The target is a bacterial tungsten formylmethanofuran dehydrogenase, or one domain of it: MAEPAKKLWRIEISEKLCKGCGICVDFCPTNALKMSGTIAAISDLDACTGCQLCDLRCPDFAIQVFPR

The starting binder is a 126-residue nanobody: QVQLVESGGGLVQAGGSLRLSCAASGRTSSIHVIGWFRQAPGKEREIVGAIKWIYGGTYYADSVRGRVTISRDYAQNTVYLQMNSLKPEDTAVYYCAALRLGYGYRARYAEEYDYWGQGTQVTVSS

Predicted starting complex, target first:
């Protein structure tokens, strides 16, 4: 059986806008994000499912999800 | 679909304050972002600020930062733009716009927004 093609995602994080609250990291269900110093960063992009919880919950418009 | 109606525009003296309203109706559960834009005569529309519909995160353009506040009344499906310390250069038609939940957007760009109000004129006299 052929598996469905995995949907690929790209995540943009703005260092200018990110205040380092950690909400996106805490709510990511697949742990695609981490805190790196004082801002959010990508930990495992392949784990991203495109659910957009990080965008929805970010208080600062600092993170967006794009199809690749 | 989504309908947006702006209100609250008018003439105000420099240094004054004005609150604009954007009432949303229709499929409001599909809204991700409400953006406030303005367009002065002879200029391109520019972002003033934006608010996330559900959780209330905000963004403000540098030209208005510290002078405006965007908020939402969840009971009335209405977003407000409070403008303080108004200057003559704030004179413009102000629009609210709605961006639906989806992928691949940048909130500051007007072409990203799916639904637009008719606009309300704000005039700041010196």
């Amino acid at each position: 059986m052929a598996e469905p093609a995995k949907k690929l995602w790209r995540i943009e994080i703005s260092e200018k806008l990110c205040k380092g609250c950690g909400i996106c990291v805490d709510f990511c269900p697949t742990n695609a994000l981490k805190m790196s110093g004082t801002i959010a960063a990508i930990s495992d992009l392949d784990a991203c499912t495109g659910c957009q919880l990080c965008d929805l919950r970010c208080p600062d418009f600092a993170i967006q999800v794009f199809p690749r | 679909q989504v309908q947006l109606v702006e209100s609250g525009g008018g003439l105000v003296q420099a240094g004054g304050s004005l609150r604009l309203s954007c009432a949303a109706s229709g499929r409001t559960s599909s809204i991700h972002v409400i953006g406030w834009f303005r367009q002065a005569p002879g200029k391109e529309r520019e972002i003033v600020g934006a608010i996330k519909w559900i959780y209330g995160g905000t963004y403000y353009a540098d030209s208005v930062r510290g002078r405006v506040t965007i908020s939402r009344d969840y009971a009335q499906n209405t977003v407000y733009l409070q403008m303080n310390s108004l200057k003559p250069e704030d004179t413009a038609v102000y629009y609210c716009a709605a961006l639906r939940l989806g992928y691949g957007y940048r909130a500051r760009y007007a072409e990203e927004y799916d639904y637009w109000g008719q606009g309300t004129q704000v005039t700041v006299s010196s």

All structures and binding effects here are computed, not measured in a laboratory. Numbering runs sequentially along each chain and follows no antibody scheme.

The site on the target spans a short helix (D55, L56, R57), neighboring loops (including G50, Q52, P59 and F61) and strands bearing W9, E12 and Q64 to P67. The binder surrounds target F61 with V33, A50, K52, Y59 and A107. Binder K52 forms a salt bridge with target D55, which also takes hydrogen bonds from binder H32 and Y105. Binder Y55 lies against the helix, while CDR3 runs along the strands.

## Mutant 1: G102H

G102H in CDR3 likely favors complex formation, according to the prediction. The backbone hydrogen bond to target Q52 persists, and the new contacts appear nearby: binder H32 settles against target D55, and binder L101 against target Q52. Replacing a flexible glycine may steady the loop. This mutant becomes the parent sequence, the design on which further substitutions are made.

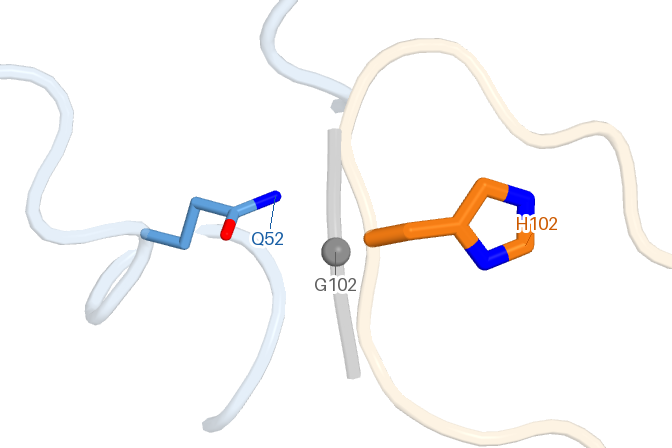
G102H beside target Q52, with the old side chain in gray, the new one in orange and target residues in blue. In every panel, a dashed line is a polar contact in that particular model; the text goes by what most predictions agree on, which may be fewer bonds.

## Mutant 2: A50K and G104Y

Combining A50K in CDR2 with G104Y in CDR3 probably impairs modelled binding. Binder K50 still touches target F61, but position 104 gives up its backbone hydrogen bond with target V65, and the tyrosine only grazes target F66. Binder Y103, Y105 and R106 lose contacts with target V65, D55 and F66, respectively. CDR3 appears to loosen, though neither substitution can be blamed alone. The parent sequence stays.

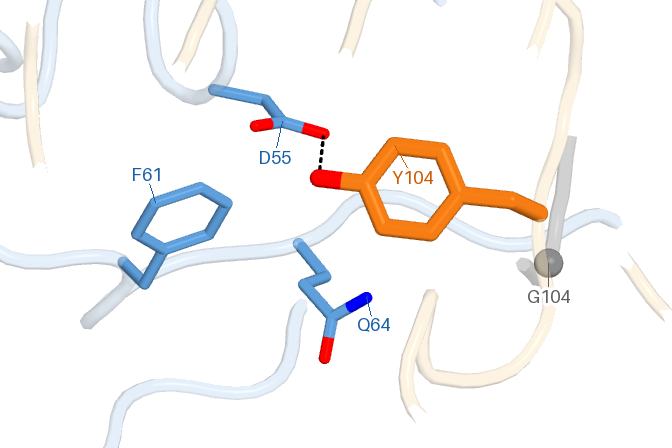
G104Y with target D55, F61 and Q64, the old binder overlaid on the new pose.

## Mutant 3: G104Y and Y105R

In simulations of the complex, the G104Y/Y105R variant is predicted to bind more favorably than the parent sequence. The backbone bond to target V65 goes again, but now Y104 rests against target W9, Q52, F66 and P67 and hydrogen-bonds to the backbone of target G50, taking over the W9 and G50 contacts from binder Y103. Binder R105 loses the old tyrosine's bond to target D55 and only brushes target Q64 and F66.

A ring with a polar tip plausibly suits this patch of aromatic side chains, proline and exposed backbone. Since G104Y also appears in mutant 2, its value seems to depend on the accompanying substitution. Both changes are carried forward.

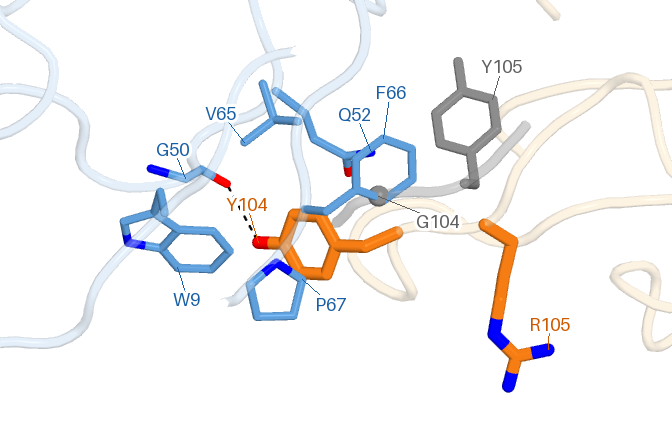
G104Y and Y105R with target W9, G50, Q52, V65, F66 and P67, the old binder overlaid on the new pose.

## Mutant 4: Y55N

The Y55N substitution in CDR2 is predicted to compromise affinity severely. The tyrosine lies across target L56 and R57 and hydrogen-bonds to R57. Asparagine instead bonds to that residue's backbone and touches target P59, while binder H102 loses its bond to target Q52. A small amide apparently cannot replace the ring's coverage of the helix, and Y55 is retained.

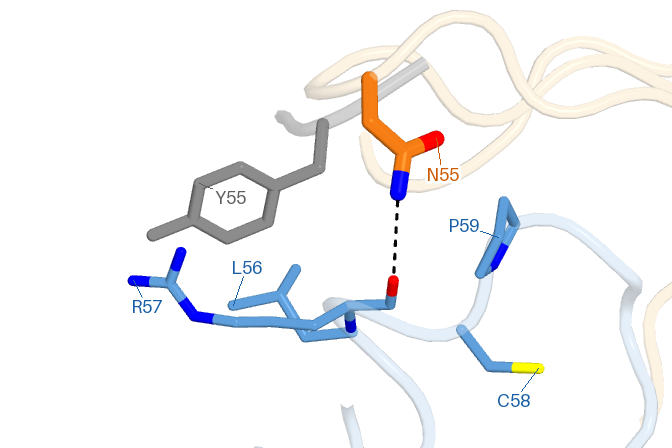
Y55N with target L56, R57, C58 and P59.

## Mutant 5: L101A and Y104G

L101A with Y104G marks a large computed regression from the parent sequence. Alanine loses the leucine's hold on target L56. Glycine restores the backbone bond to target V65, and binder Y103 returns to target W9 and G50, but binder H102 loses its bond to target Q52. The recovered contacts seem too little to offset removing two large side chains, and neither substitution is kept.

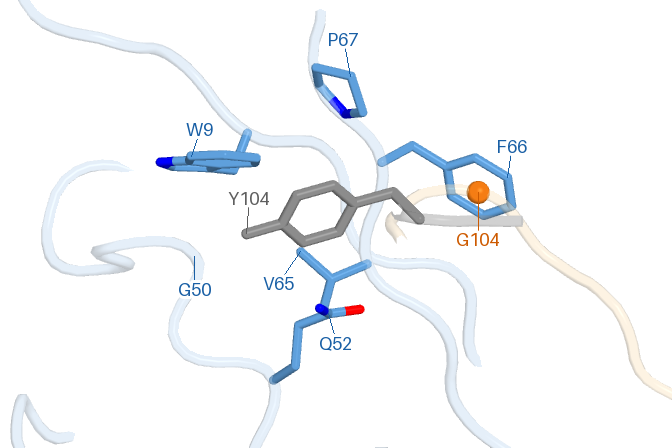
Y104G with target W9, G50, Q52, V65, F66 and P67.

## Mutant 6: Y104R

Y104R likely disfavors complex formation, by a wide predicted margin. Of the tyrosine's partners, arginine keeps only target P67. Binder Y103 moves in on target W9, G50 and Q52, and the bond from binder H102 to Q52 disappears. This single substitution isolates the value of Y104 in the parent sequence and suggests that a flexible cation fills the patch poorly. Y104 stays.

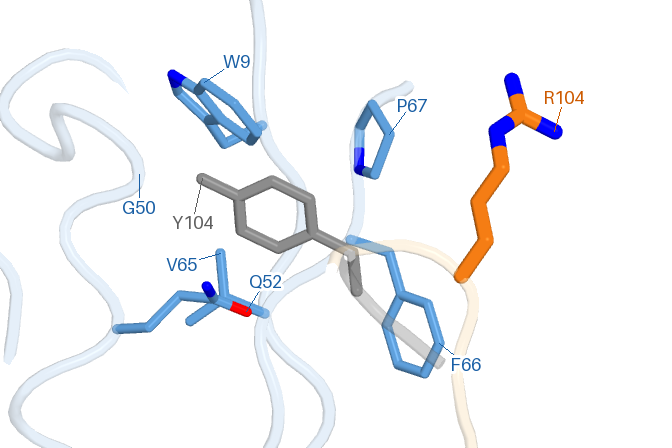
Y104R with target W9, G50, Q52, V65, F66 and P67.

## Mutant 7: V33W and Y104W

V33W in CDR1 together with Y104W probably impairs binding, and the computed loss is large. In the parent sequence, V33 touches target F61 and Y104 occupies the patch around target W9. The mutant yields no reliable binding geometry, so its contacts are unknown. Crowding by either tryptophan is possible but unproven. Both are dropped.

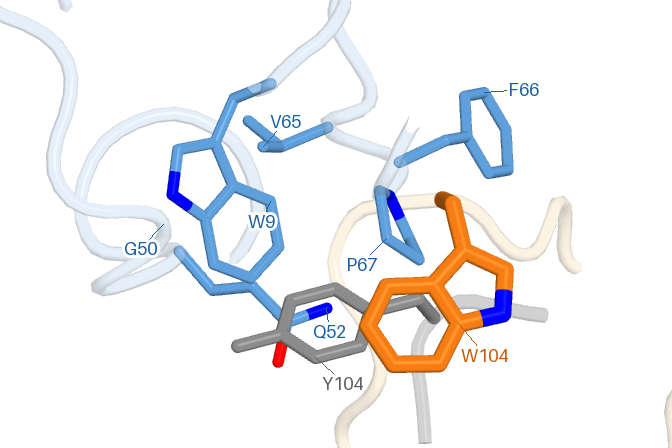
Y104W overlaid on the earlier design's pose, with target W9, G50, Q52, V65, F66 and P67.

## Mutant 8: H32N and Y55E

In simulations, the H32N/Y55E variant is predicted to bind far less favorably than the parent sequence. Both original residues grip the target helix, H32 at D55 and L56, and Y55 at L56 and R57. The mutant cannot be placed on the target with confidence. Losing two rings may strip away helix packing, and any attraction between the glutamate and target R57 evidently fails to compensate. The parent sequence is unchanged.

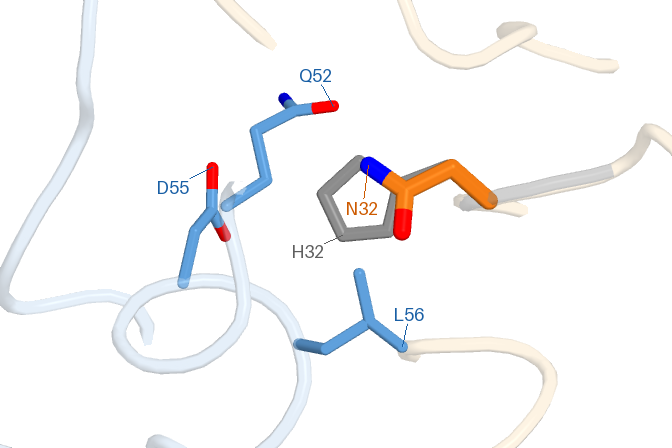
H32N overlaid on the earlier design's pose, with target Q52, D55 and L56.

## Mutant 9: V33I and L101F

The V33I and L101F substitutions are expected to compromise affinity greatly. Binder I33 still meets target F61, whereas position 101 trades target L56 for Q52. The backbone of binder R105 gains a hydrogen bond to target Q64. Lost hydrophobic contact with L56 or extra bulk beside F61 could be responsible, but the pair does not separate these possibilities. Neither is adopted.

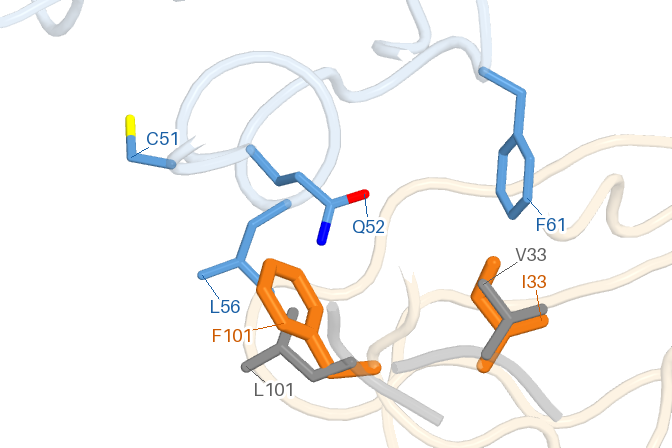
L101F and V33I with target C51, Q52, L56 and F61.

## Mutant 10: V33L and Y104D

For V33L with Y104D, the prediction is a steep regression from the parent sequence. Leucine maintains contact with target F61. Aspartate touches target F66 and P67 but loses W9, G50 and Q52, and binder Y103 again takes up the first two. A short, charged side chain seems ill suited to this largely nonpolar patch, although V33L may share the blame. Both are set aside.

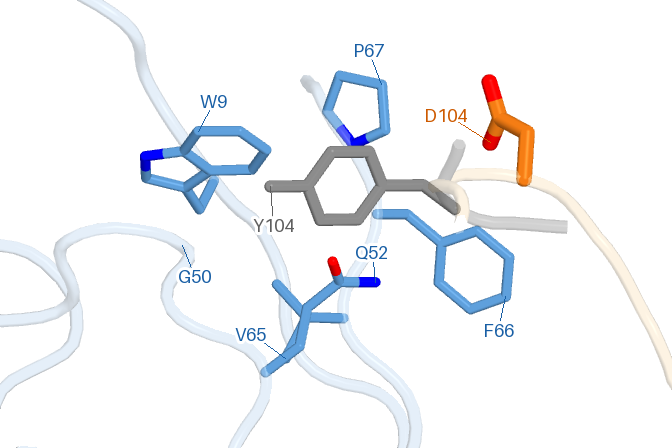
Y104D with target W9, G50, Q52, V65, F66 and P67.

## Mutant 11: K52Q and Y59S

K52Q with Y59S, both in CDR2, likely disfavors complex formation, and strongly so in the model. In the parent sequence, K52 pairs with the charge of target D55 and bonds to the backbone of target D55 and C58, and both binder residues flank target F61. No dependable pose emerges for the mutant. Glutamine cannot form the salt bridge and serine offers little packing surface, so either could matter. K52 and Y59 remain.

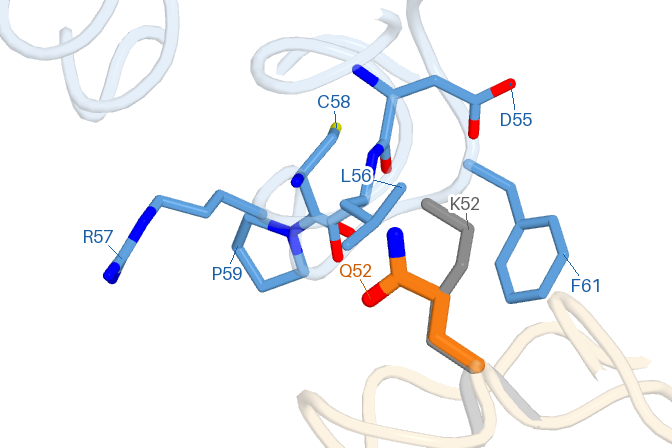
K52Q overlaid on the earlier design's pose, with target D55 to P59 and F61.

## Mutant 12: G57A

G57A in CDR2 probably impairs binding, as modelled. The glycine lies at the fringe of target C58, P59 and F61. Alanine makes firmer contact with P59, and binder Y104 adds contact with target V65, so the contacts do not explain the decline. The loop may prefer a backbone shape that comes more easily to glycine, which is kept.

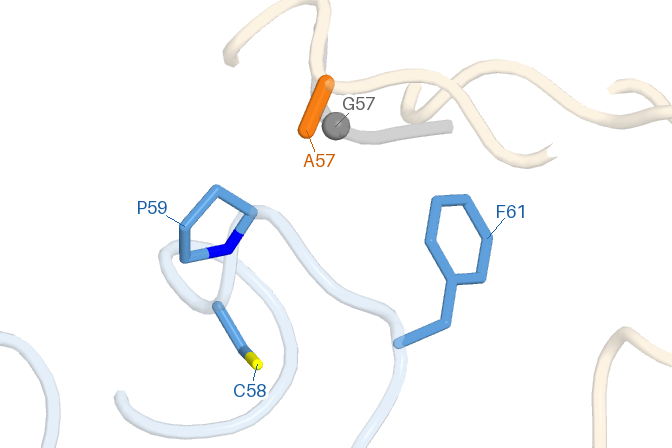
G57A with target C58, P59 and F61.

## Mutant 13: L101R and H102V

The simulated L101R/H102V variant is expected to bind much less favorably than the parent sequence. Arginine only skims target L56, where leucine sits snugly, and valine loses both the packing and the backbone hydrogen bond that H102 makes with target Q52. A new backbone bond from binder R105 to target Q64 seems a poor exchange for two adjacent anchors. Neither substitution goes forward.

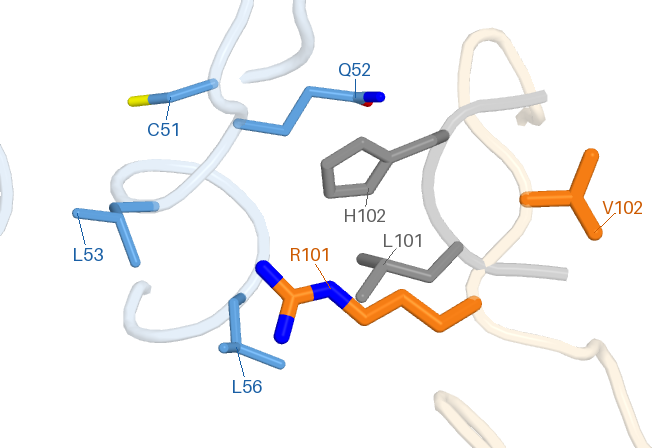
H102V and L101R with target C51, Q52, L53 and L56.

## Mutant 14: L101R and R105I

The L101R and R105I pair is predicted to compromise affinity heavily. In the parent sequence, L101 leans on target L56, while R105 hardly reaches target Q64 and F66. The mutant's placement is too uncertain to assign contacts. L101R is shared with mutant 13, which casts suspicion on a charge beside target L56, but it is never tested alone. The parent sequence stands.

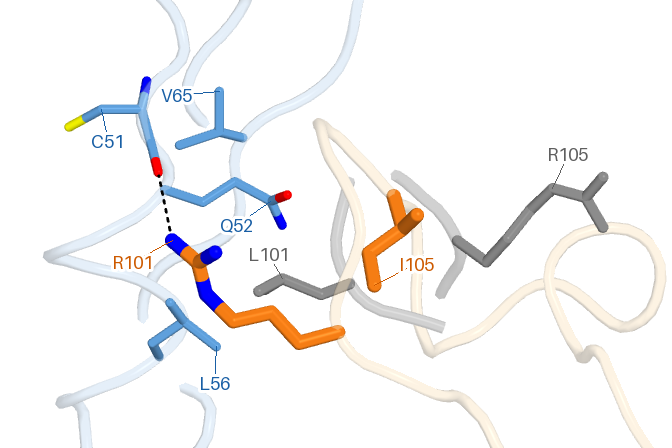
R105I and L101R with target C51, Q52, L56 and V65.

## Mutant 15: I51W and R105Q

I51W in CDR2 with R105Q registers as a major computed regression from the parent sequence. Position 51 remains marginal to target F61, and Q105 gains contact with target F66. However, binder Y104 surrenders target W9, G50 and Q52 to binder Y103. A similar handover accompanies the declines in mutants 5, 6 and 10, so a shifted CDR3 may be the cost, though the bulky tryptophan could also strain the nanobody itself. Both substitutions are discarded.

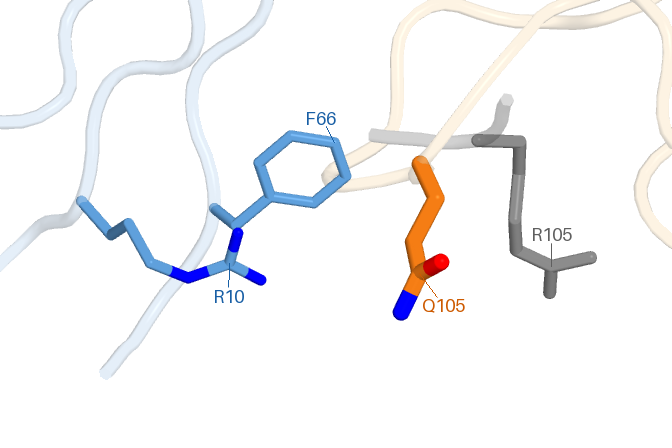
R105Q with target R10 and F66, the old binder overlaid on the new pose.

## Mutant 16: L101I and R106H

L101I with R106H likely favors complex formation, the model indicates. Isoleucine preserves the hydrophobic contact with target L56. Histidine gives up the arginine's salt bridge with target E12 but also removes a positive charge from beside target R10. It keeps contact with target F66 and both touches and hydrogen-bonds to target Q64, which gains a further bond from the backbone of binder A107. Reduced repulsion and a better fit at Q64 may explain the gain, although the two substitutions are not separated. Both are kept.

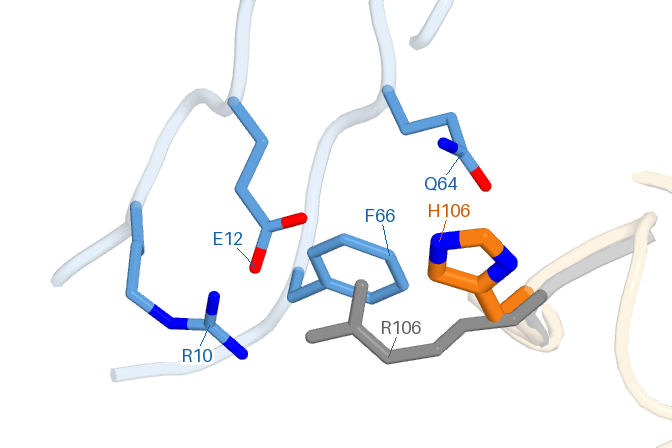
R106H with target R10, E12, Q64 and F66.

## The resulting design and what the target wants

The best design is mutant 16, which carries L101I, G102H, G104Y, Y105R and R106H: QVQLVESGGGLVQAGGSLRLSCAASGRTSSIHVIGWFRQAPGKEREIVGAIKWIYGGTYYADSVRGRVTISRDYAQNTVYLQMNSLKPEDTAVYYCAALRIHYYRHARYAEEYDYWGQGTQVTVSS

It is predicted to bind far better than the starting nanobody, and its interface is modelled with confidence.

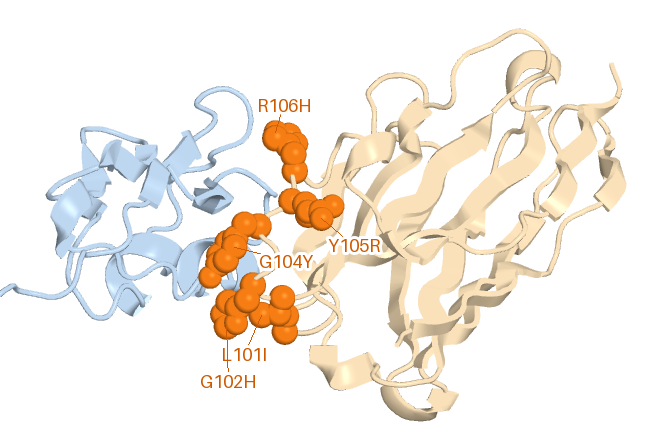
The whole final complex, with the target in pale blue, the binder in pale orange and side chains that differ from the start as orange spheres.

In CDR3, the predictions favor a branched aliphatic residue at 101 against target L56, histidine at 102 beside target C51 and Q52, and tyrosine at 104, with its ring against target W9, Q52 and P67 and a hydrogen bond to the backbone of target G50. Alongside I101, they favor histidine over arginine at 106, facing target Q64 and F66. Binder R105 has no steady contact in the final complex, yet both pairs that replace it are predicted to fare far worse, so it should not be assumed free to vary.

Elsewhere, the favored design keeps the rings of H32 and Y55 on the target helix, the positive charge of K52 at target D55, and V33, A50, Y59 and A107 around target F61. The backbone bond from binder T58 to target P59 and the salt bridge from binder D62 to target K16 persist but are untested.

The clearest things to avoid, each predicted from a single substitution, are asparagine at binder position 55, alanine at 57 and arginine at 104. Paired substitutions argue more tentatively against enlarging 33, 50 or 51, placing a charged, tiny or aromatic residue at 101, removing the charge at 52, or making changes that dislodge Y104 from its patch.